What Makes a Better Minibinder for SarZ

SarZ is a bacterial transcriptional regulator of the helix-turn-helix type. The target sequence used here is: MTEINEKEDLLLLDKQLCFPLYACARKIVAAYHPFLKKIGLTYTQYVTMMVIWEKKEISVHDLGERLYLDSGTLTPVLKKLESFGYIERHRSTEDERVVIAILTEKGQALKEQARQVPEQMSCHLTDQGVTFTPDEITALKGELYKILNALK

The site is a mostly helical surface, where lysines and an arginine lie among small polar and hydrophobic side chains. A 94-residue minibinder meets it with its second and third helices and the loop between them.

The starting design is: SEEEERARNARIARRYMEELRRLLENADLKDFKARDEILDVLQAIEKFADEEDLVEFLYFAELEVLISHSMSKEAAEEVRQMLLRMADEALARQ

Predicted structure:
């Protein structure tokens, strides 16, 4: 949202909210690469596993709701994670049209290696001079999810 | 040495980049089997990639390939051609 009068040129890059969001997303995901490479996951696989580590068992539909991705987009991600042995996929006994992703023992073991990734990323950002108070983090996340949910 | 390991990783990444290019030449990004093959090669490149520009390309390519099933056939074809050009440019820089 701009705080300028109608005489200002809104086509200036510095006046745009969209560009810093796009640039930050690009740079942040790329910054995870050295840490995720060591545990053999792409960023999309990593965030998918984060939900599965939390839930242990989740429908593919509910997983997609958490990640803002449809099931067609998630299918190859889940097939790859299954091929690594980190999850299994089964039809629900209550409704055969529902596919359930279930964390395996090997997938649970991977969680222990992954625990250091958030700390590594946090340290990396701090080393670059990026520090936020807990209130600033909460406020920023709130605004981001407001946008994300509106554009769903 | 570390320099020798980096050089070896760069050569391996280049070989997989060449395979990616080959797959993209005739791919239908809306075909799930073709999509799976491309995603497998992208993951192989990521294992050996260290350069920031290459890493940013790999993230972009993975996302575009993952979501291509929901595009029109024409839009998916435009994505394929764009990825092919980007792969060619990346290979030319090495």
């Amino acid at each position: 949202m701009t705080e300028i009068n109608e005489k200002e040129d809104l086509l200036l890059l510095d006046k745009q909210l969209c560009f810093p969001l796009y640039a930050c997303a690009r740079k942040i995901v790329a910054a995870y690469h050295p840490f995720l490479k060591k545990i053999g996951l792409t960023y999309t696989q990593y965030v998918t596993m984060m939900v599965i580590w939390e839930k242990k068992e989740i429908s593919v539909h509910d997983l997609g709701e958490r990640l803002y991705l449809d099931s067609g987009t998630l299918t190859p991600v889940l097939k790859k994670l299954e091929s690594f042995g980190y999850i299994e996929r089964h039809r629900s006994t209550e409704d055969e049209r529902v596919v359930i992703a279930i964390l395996t023992e090997k997938g649970q073991a991977l969680k222990e290696q992954a625990r250091q990734v958030p700390e590594q990323m946090s340290c990396h950002l701090t080393d670059q001079g990026v520090t936020f108070t807990p209130d600033e983090i909460t406020a920023l996340k709130g605004e981001l999810y407001k946008i994300l949910n509106a554009l769903k | 040495s570390e320099e020798e390991e980096r050089a070896r990783n760069a050569r391996i990444a280049r070989r997989y980049m060449e395979e990616l290019r080959r797959l993209l030449e005739n791919a239908d990004l809306k075909d799930f089997k073709a999509r799976d093959e491309i995603l497998d090669v992208l993951q192989a490149i990521e294992k050996f990639a260290d350069e920031e520009d290459l890493v940013e390309f790999l993230y972009f390519a993975e996302l575009e390939v993952l979501i291509s099933h929901s595009m029109s056939k024409e839009a998916a074809e435009e994505v394929r051609q764009m990825l092919l050009r980007m792969a060619d440019e990346a290979l030319a820089r090495q």

All structures and binding outcomes here are computer predictions, not laboratory measurements. Mutations are always in the binder, and residues of SarZ are marked as the target's.

1. Q: What do F32E in helix 2 and L63M in helix 3 do to the starting design? A: Together they are predicted to stabilize the complex, and both are carried forward. Neither original residue keeps a steady hold on the target, whereas E32 forms a salt bridge with target K79 and the flexible M63 rests against target L69. These gains seem to outweigh the loss of R35's contacts with target G72 and P76 and of E46's hydrogen bond to target H33, though neither mutation can be credited alone.

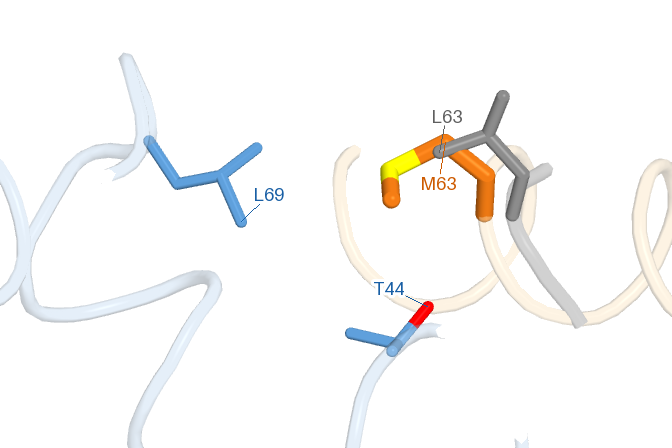
L63M near target T44 and L69, with the old side chain in gray, the new one in orange and target residues in blue. Throughout, dashed lines are the polar contacts of just the one model drawn; some don't hold up in repeat predictions, and the text doesn't count them.

2. Q: How does I67K, in helix 3, compare with the best design so far? A: It is predicted to stabilize the complex and is kept. Isoleucine and lysine both just graze target T73, and binder Q43 loses its packing against target T42. The contacts do not explain the gain.

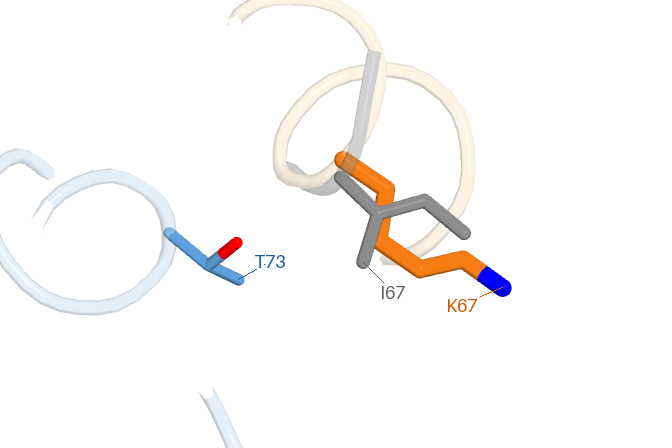
I67K beside target T73.

3. Q: What happens with E52R and H69D, both in helix 3? A: This mutant is predicted to destabilize the complex greatly and is dropped. Beforehand, E52 pairs with target K27, while H69 lies against target G72 and hydrogen-bonds to target D70 and the backbone of target T73. The mutant cannot be placed reliably, so its contacts are unknown. Each mutation would bring like charges together, which is a plausible cause.

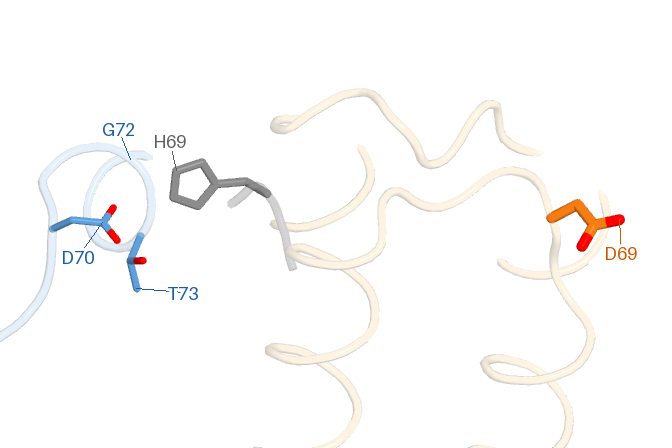
H69D with target D70, G72 and T73, the mutant overlaid on the earlier design's pose.

4. Q: And E46F, in helix 2? A: Phenylalanine is predicted to stabilize the complex, and it joins F32E, L63M and I67K in the best design so far. It gives up glutamate's side-chain hydrogen bond to target H33, which has reappeared since the first mutant, but keeps the backbone bond and the packing against target H33 and T42. Elsewhere, binder Y59 gains contacts with target T42 and Y43, and M63 settles back against target L69. An aromatic ring may cover this patch better than a carboxylate does.

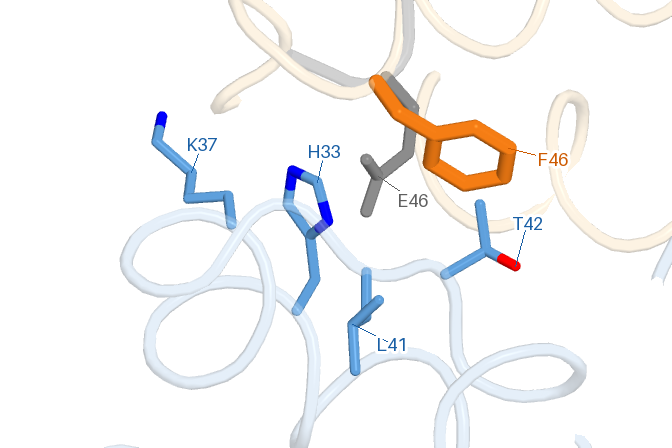
E46F among target H33, K37, L41 and T42.

5. Q: What does D40W do in helix 2? A: It is predicted to destabilize the complex, so aspartate stays. D40 forms a salt bridge with target K80, which tryptophan only brushes. The large ring apparently offers too little in exchange for the charge pair.

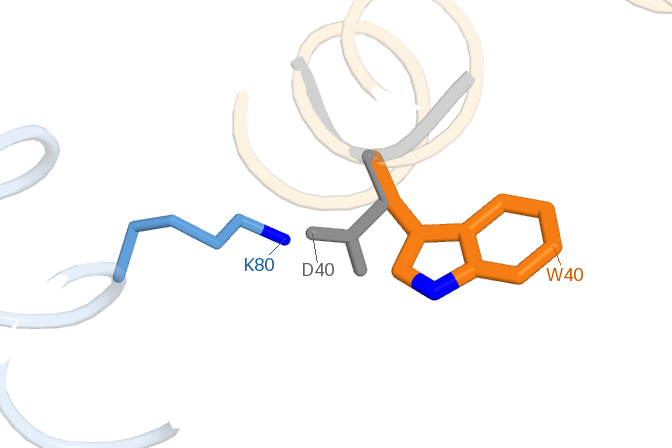
D40W beside target K80.

6. Q: How does E32D, in helix 2, fare? A: Predicted stability is essentially unchanged, and E32 is retained. Aspartate, one carbon shorter, loses the salt bridge to target K79. That bridge seems dispensable, perhaps because binder D36 pairs with the same lysine.

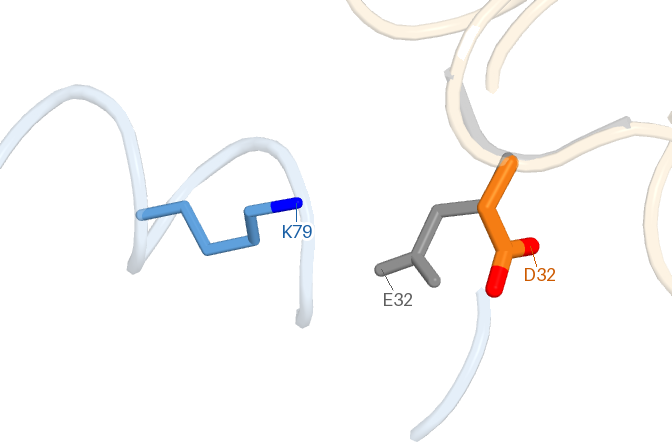
E32D beside target K79.

7. Q: What if E32D comes with V55K, in helix 3? A: The pair is predicted to destabilize the complex severely and is set aside. D32 again lacks the bridge to target K79, but that makes little difference alone, which points to V55K. Lysine touches target A30 and H33 just as valine does, probably pushing a charge into a spot suited to a small hydrophobic group. Binder F46 picks up packing, but E52, Y59 and H69 lose polar links to target K27, Y43 and D70, respectively.

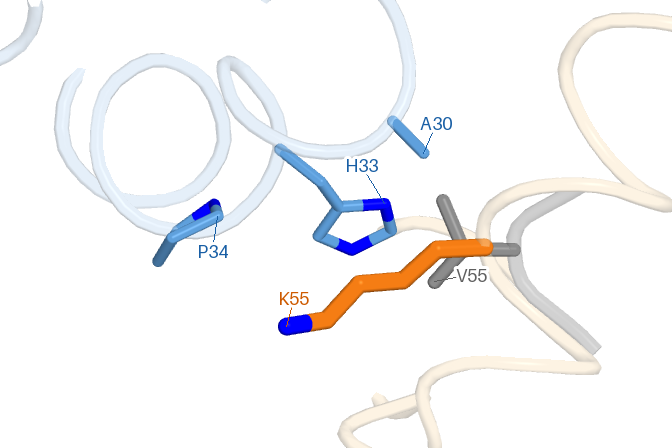
V55K with target A30, H33 and P34.

8. Q: What comes of A49V in the loop plus E62D in helix 3? A: The complex is predicted to be about as stable as before, and neither is adopted. Valine preserves alanine's backbone hydrogen bonds to target H33 and K37 and adds packing against that histidine. Aspartate loses glutamate's hydrogen bonds to target T42 and T44. From this mutant alone, the effects could be small or could cancel.

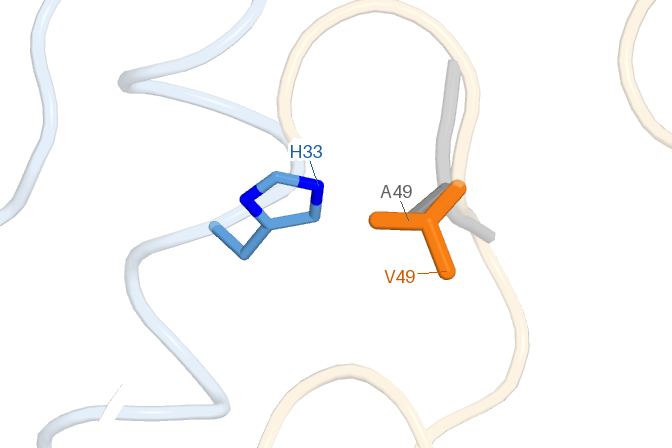
A49V beside target H33.

9. Q: What does E62D do by itself? A: It leaves predicted stability much the same, and E62 stays. The shorter side chain again loses both threonine hydrogen bonds and merely skims target T44. This suggests that those bonds are not essential, and that A49V adds little to the previous mutant.

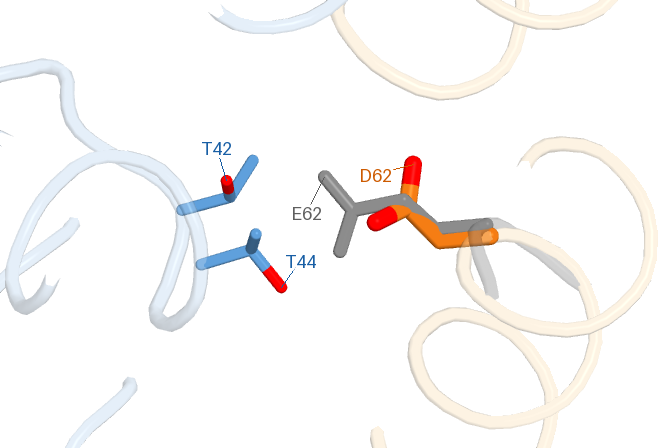
E62D with target T42 and T44.

10. Q: How about E62H with H69Y, both in helix 3? A: The combination is predicted to destabilize the complex and is not kept. H62 still touches target T42, and Y69 target G72, but the hydrogen bonds from these positions to target T42, T44, D70 and T73 vanish. A new bond from binder S70 to target D70 apparently cannot compensate. Since position 62 can spare its bonds, H69Y is a suspect, although histidine's bulk at 62 could also matter.

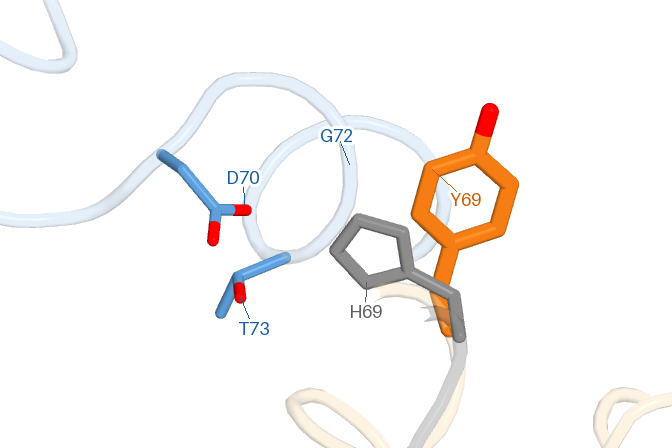
H69Y with target D70, G72 and T73.

11. Q: What is the effect of F46Y in helix 2 and E56D in helix 3? A: They are predicted to destabilize the complex, so both are left behind. Tyrosine reproduces phenylalanine's contacts with target H33 and T42. E56 bridges target R26 and K27, but aspartate reaches only the arginine, and binder E62 also loses packing against target T42. The shorter reach may be responsible, but a cost from tyrosine's hydroxyl cannot be excluded.

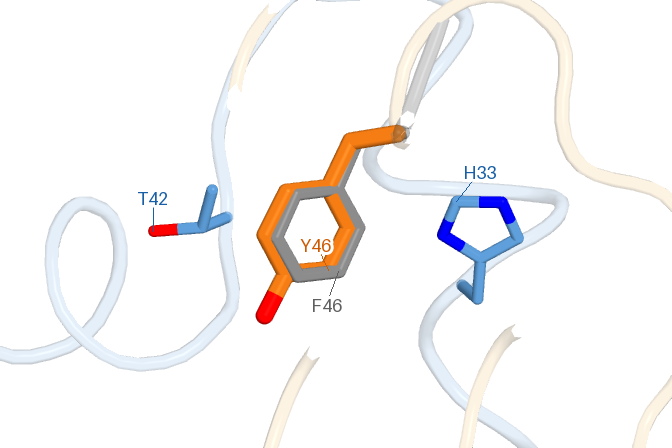
F46Y with target H33 and T42.

12. Q: Where do D40E and Q43L, in helix 2, lead? A: This mutant is predicted to destabilize the complex and is discarded. E40 preserves the salt bridge to target K80. Leucine still touches that lysine, but loses glutamine's packing against target F84 and its hydrogen bonds to target Q45 and the backbone of target G40. The missing amide is the likelier cause, though it is not tested alone.

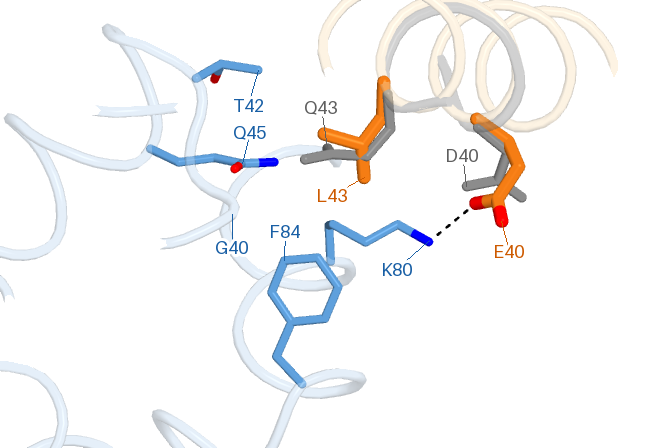
Q43L and D40E with target G40, T42, Q45, K80 and F84.

13. Q: What about L66E, in helix 3? A: Glutamate here is predicted to destabilize the complex sharply, and leucine stays. L66 sits against target P76 and V77, while E66 holds only the proline. Binder E62 also loses its hydrogen bond to target T44, and H69 loses bonds to target D70 and T73. Placing a charge on this nonpolar patch is probably costly.

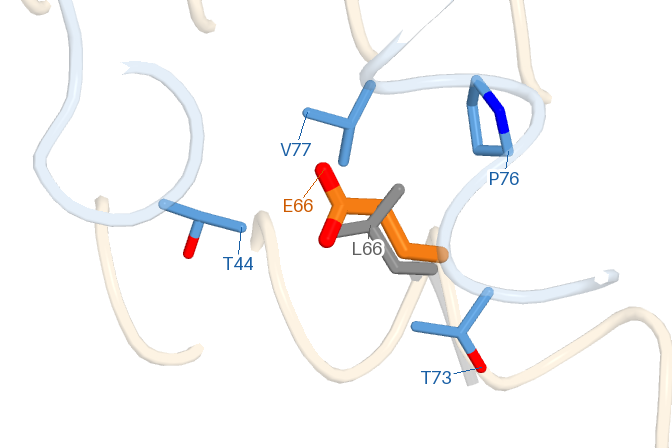
L66E among target T44, T73, P76 and V77.

14. Q: How does helix 3 take E56L? A: The mutation is predicted to destabilize the complex and is passed over. Salt bridges to target R26 and K27 give way to packing against target R26 and A30. As with the mutant containing E56D, the result suggests a preference for an acid that reaches both positive charges.

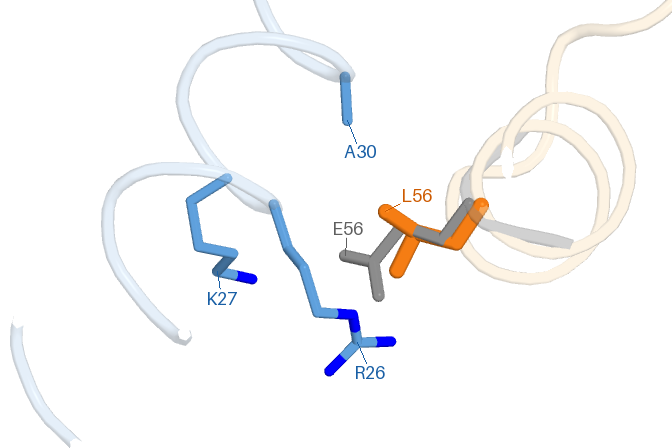
E56L with target R26, K27 and A30.

15. Q: What follows from A49Q in the loop and E62H in helix 3? A: Jointly they are predicted to destabilize the complex, and neither is kept. Q49 retains the backbone hydrogen bond to target H33 but loses the one to target K37. H62 makes only glancing contact with target T42 and T44, where glutamate forms hydrogen bonds. Both mutants containing E62H fall behind, yet neither isolates it.

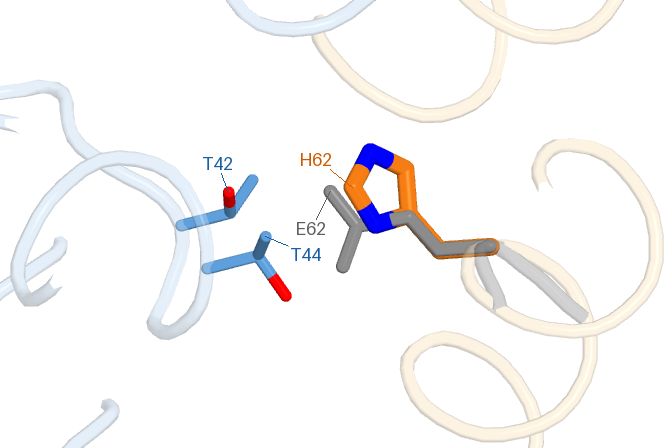
E62H with target T42 and T44.

16. Q: What does L66W do in helix 3? A: Tryptophan is predicted to destabilize the complex greatly and is rejected. It keeps leucine's contacts with target P76 and V77 and adds target T44 and T73, while binder E62 loses its grip on target T42 and T44. E62D sheds those same bonds at little cost, so the more likely problem is a ring too bulky for the space.

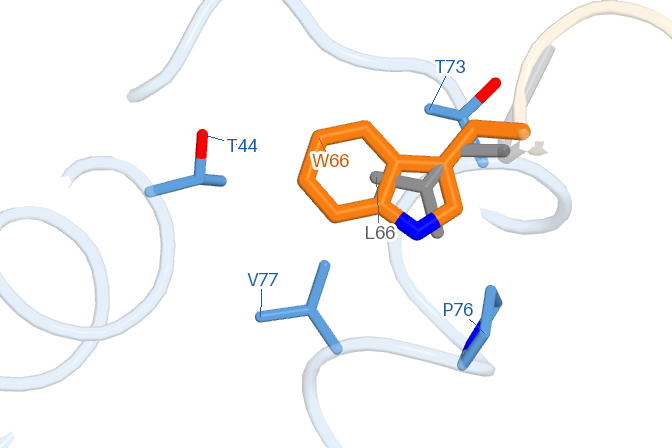
L66W among target T44, T73, P76 and V77.

The best design overall is mutant 4, which carries F32E, E46F, L63M and I67K. It is predicted to form a far more stable complex than the starting design, and its interface is modelled with confidence.

Its sequence is: SEEEERARNARIARRYMEELRRLLENADLKDEKARDEILDVLQAIFKFADEEDLVEFLYFAEMEVLKSHSMSKEAAEEVRQMLLRMADEALARQ

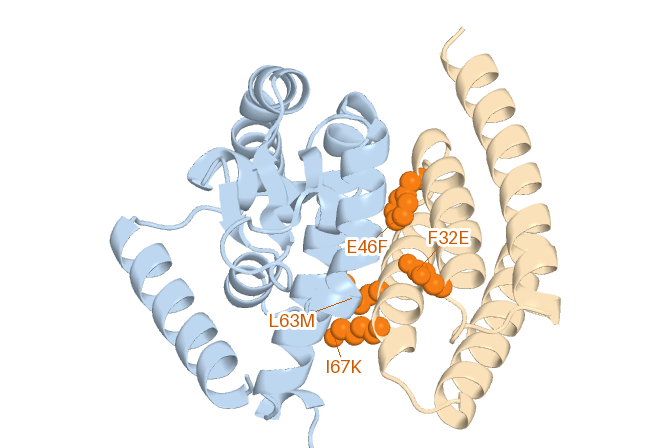
The final complex, with the target in pale blue, the binder in pale orange and side chains that differ from the start as orange spheres.

So what does SarZ want from a binder? The predictions favor hydrophobic side chains of fitting size: leucine at 66 against target P76 and V77, valine at 55 against target A30 and H33, and phenylalanine at 46 over target H33 and T42. They also favor acids facing the target's positive charges, with D40 at target K80 and E56 spanning target R26 and K27.

Paired mutations give less direct support to hydrogen-bonding Q43 and H69, acidic E52, and M63 together with E32. Lysine is preferred to isoleucine at 67, for no evident reason, while 32 and 62 tolerate a shorter acid. The changes to avoid, according to these predictions, are a charge at 55 or 66, a bulky ring at 66, hydrophobic replacements at 40 or 56, and like charges facing target K27 and D70.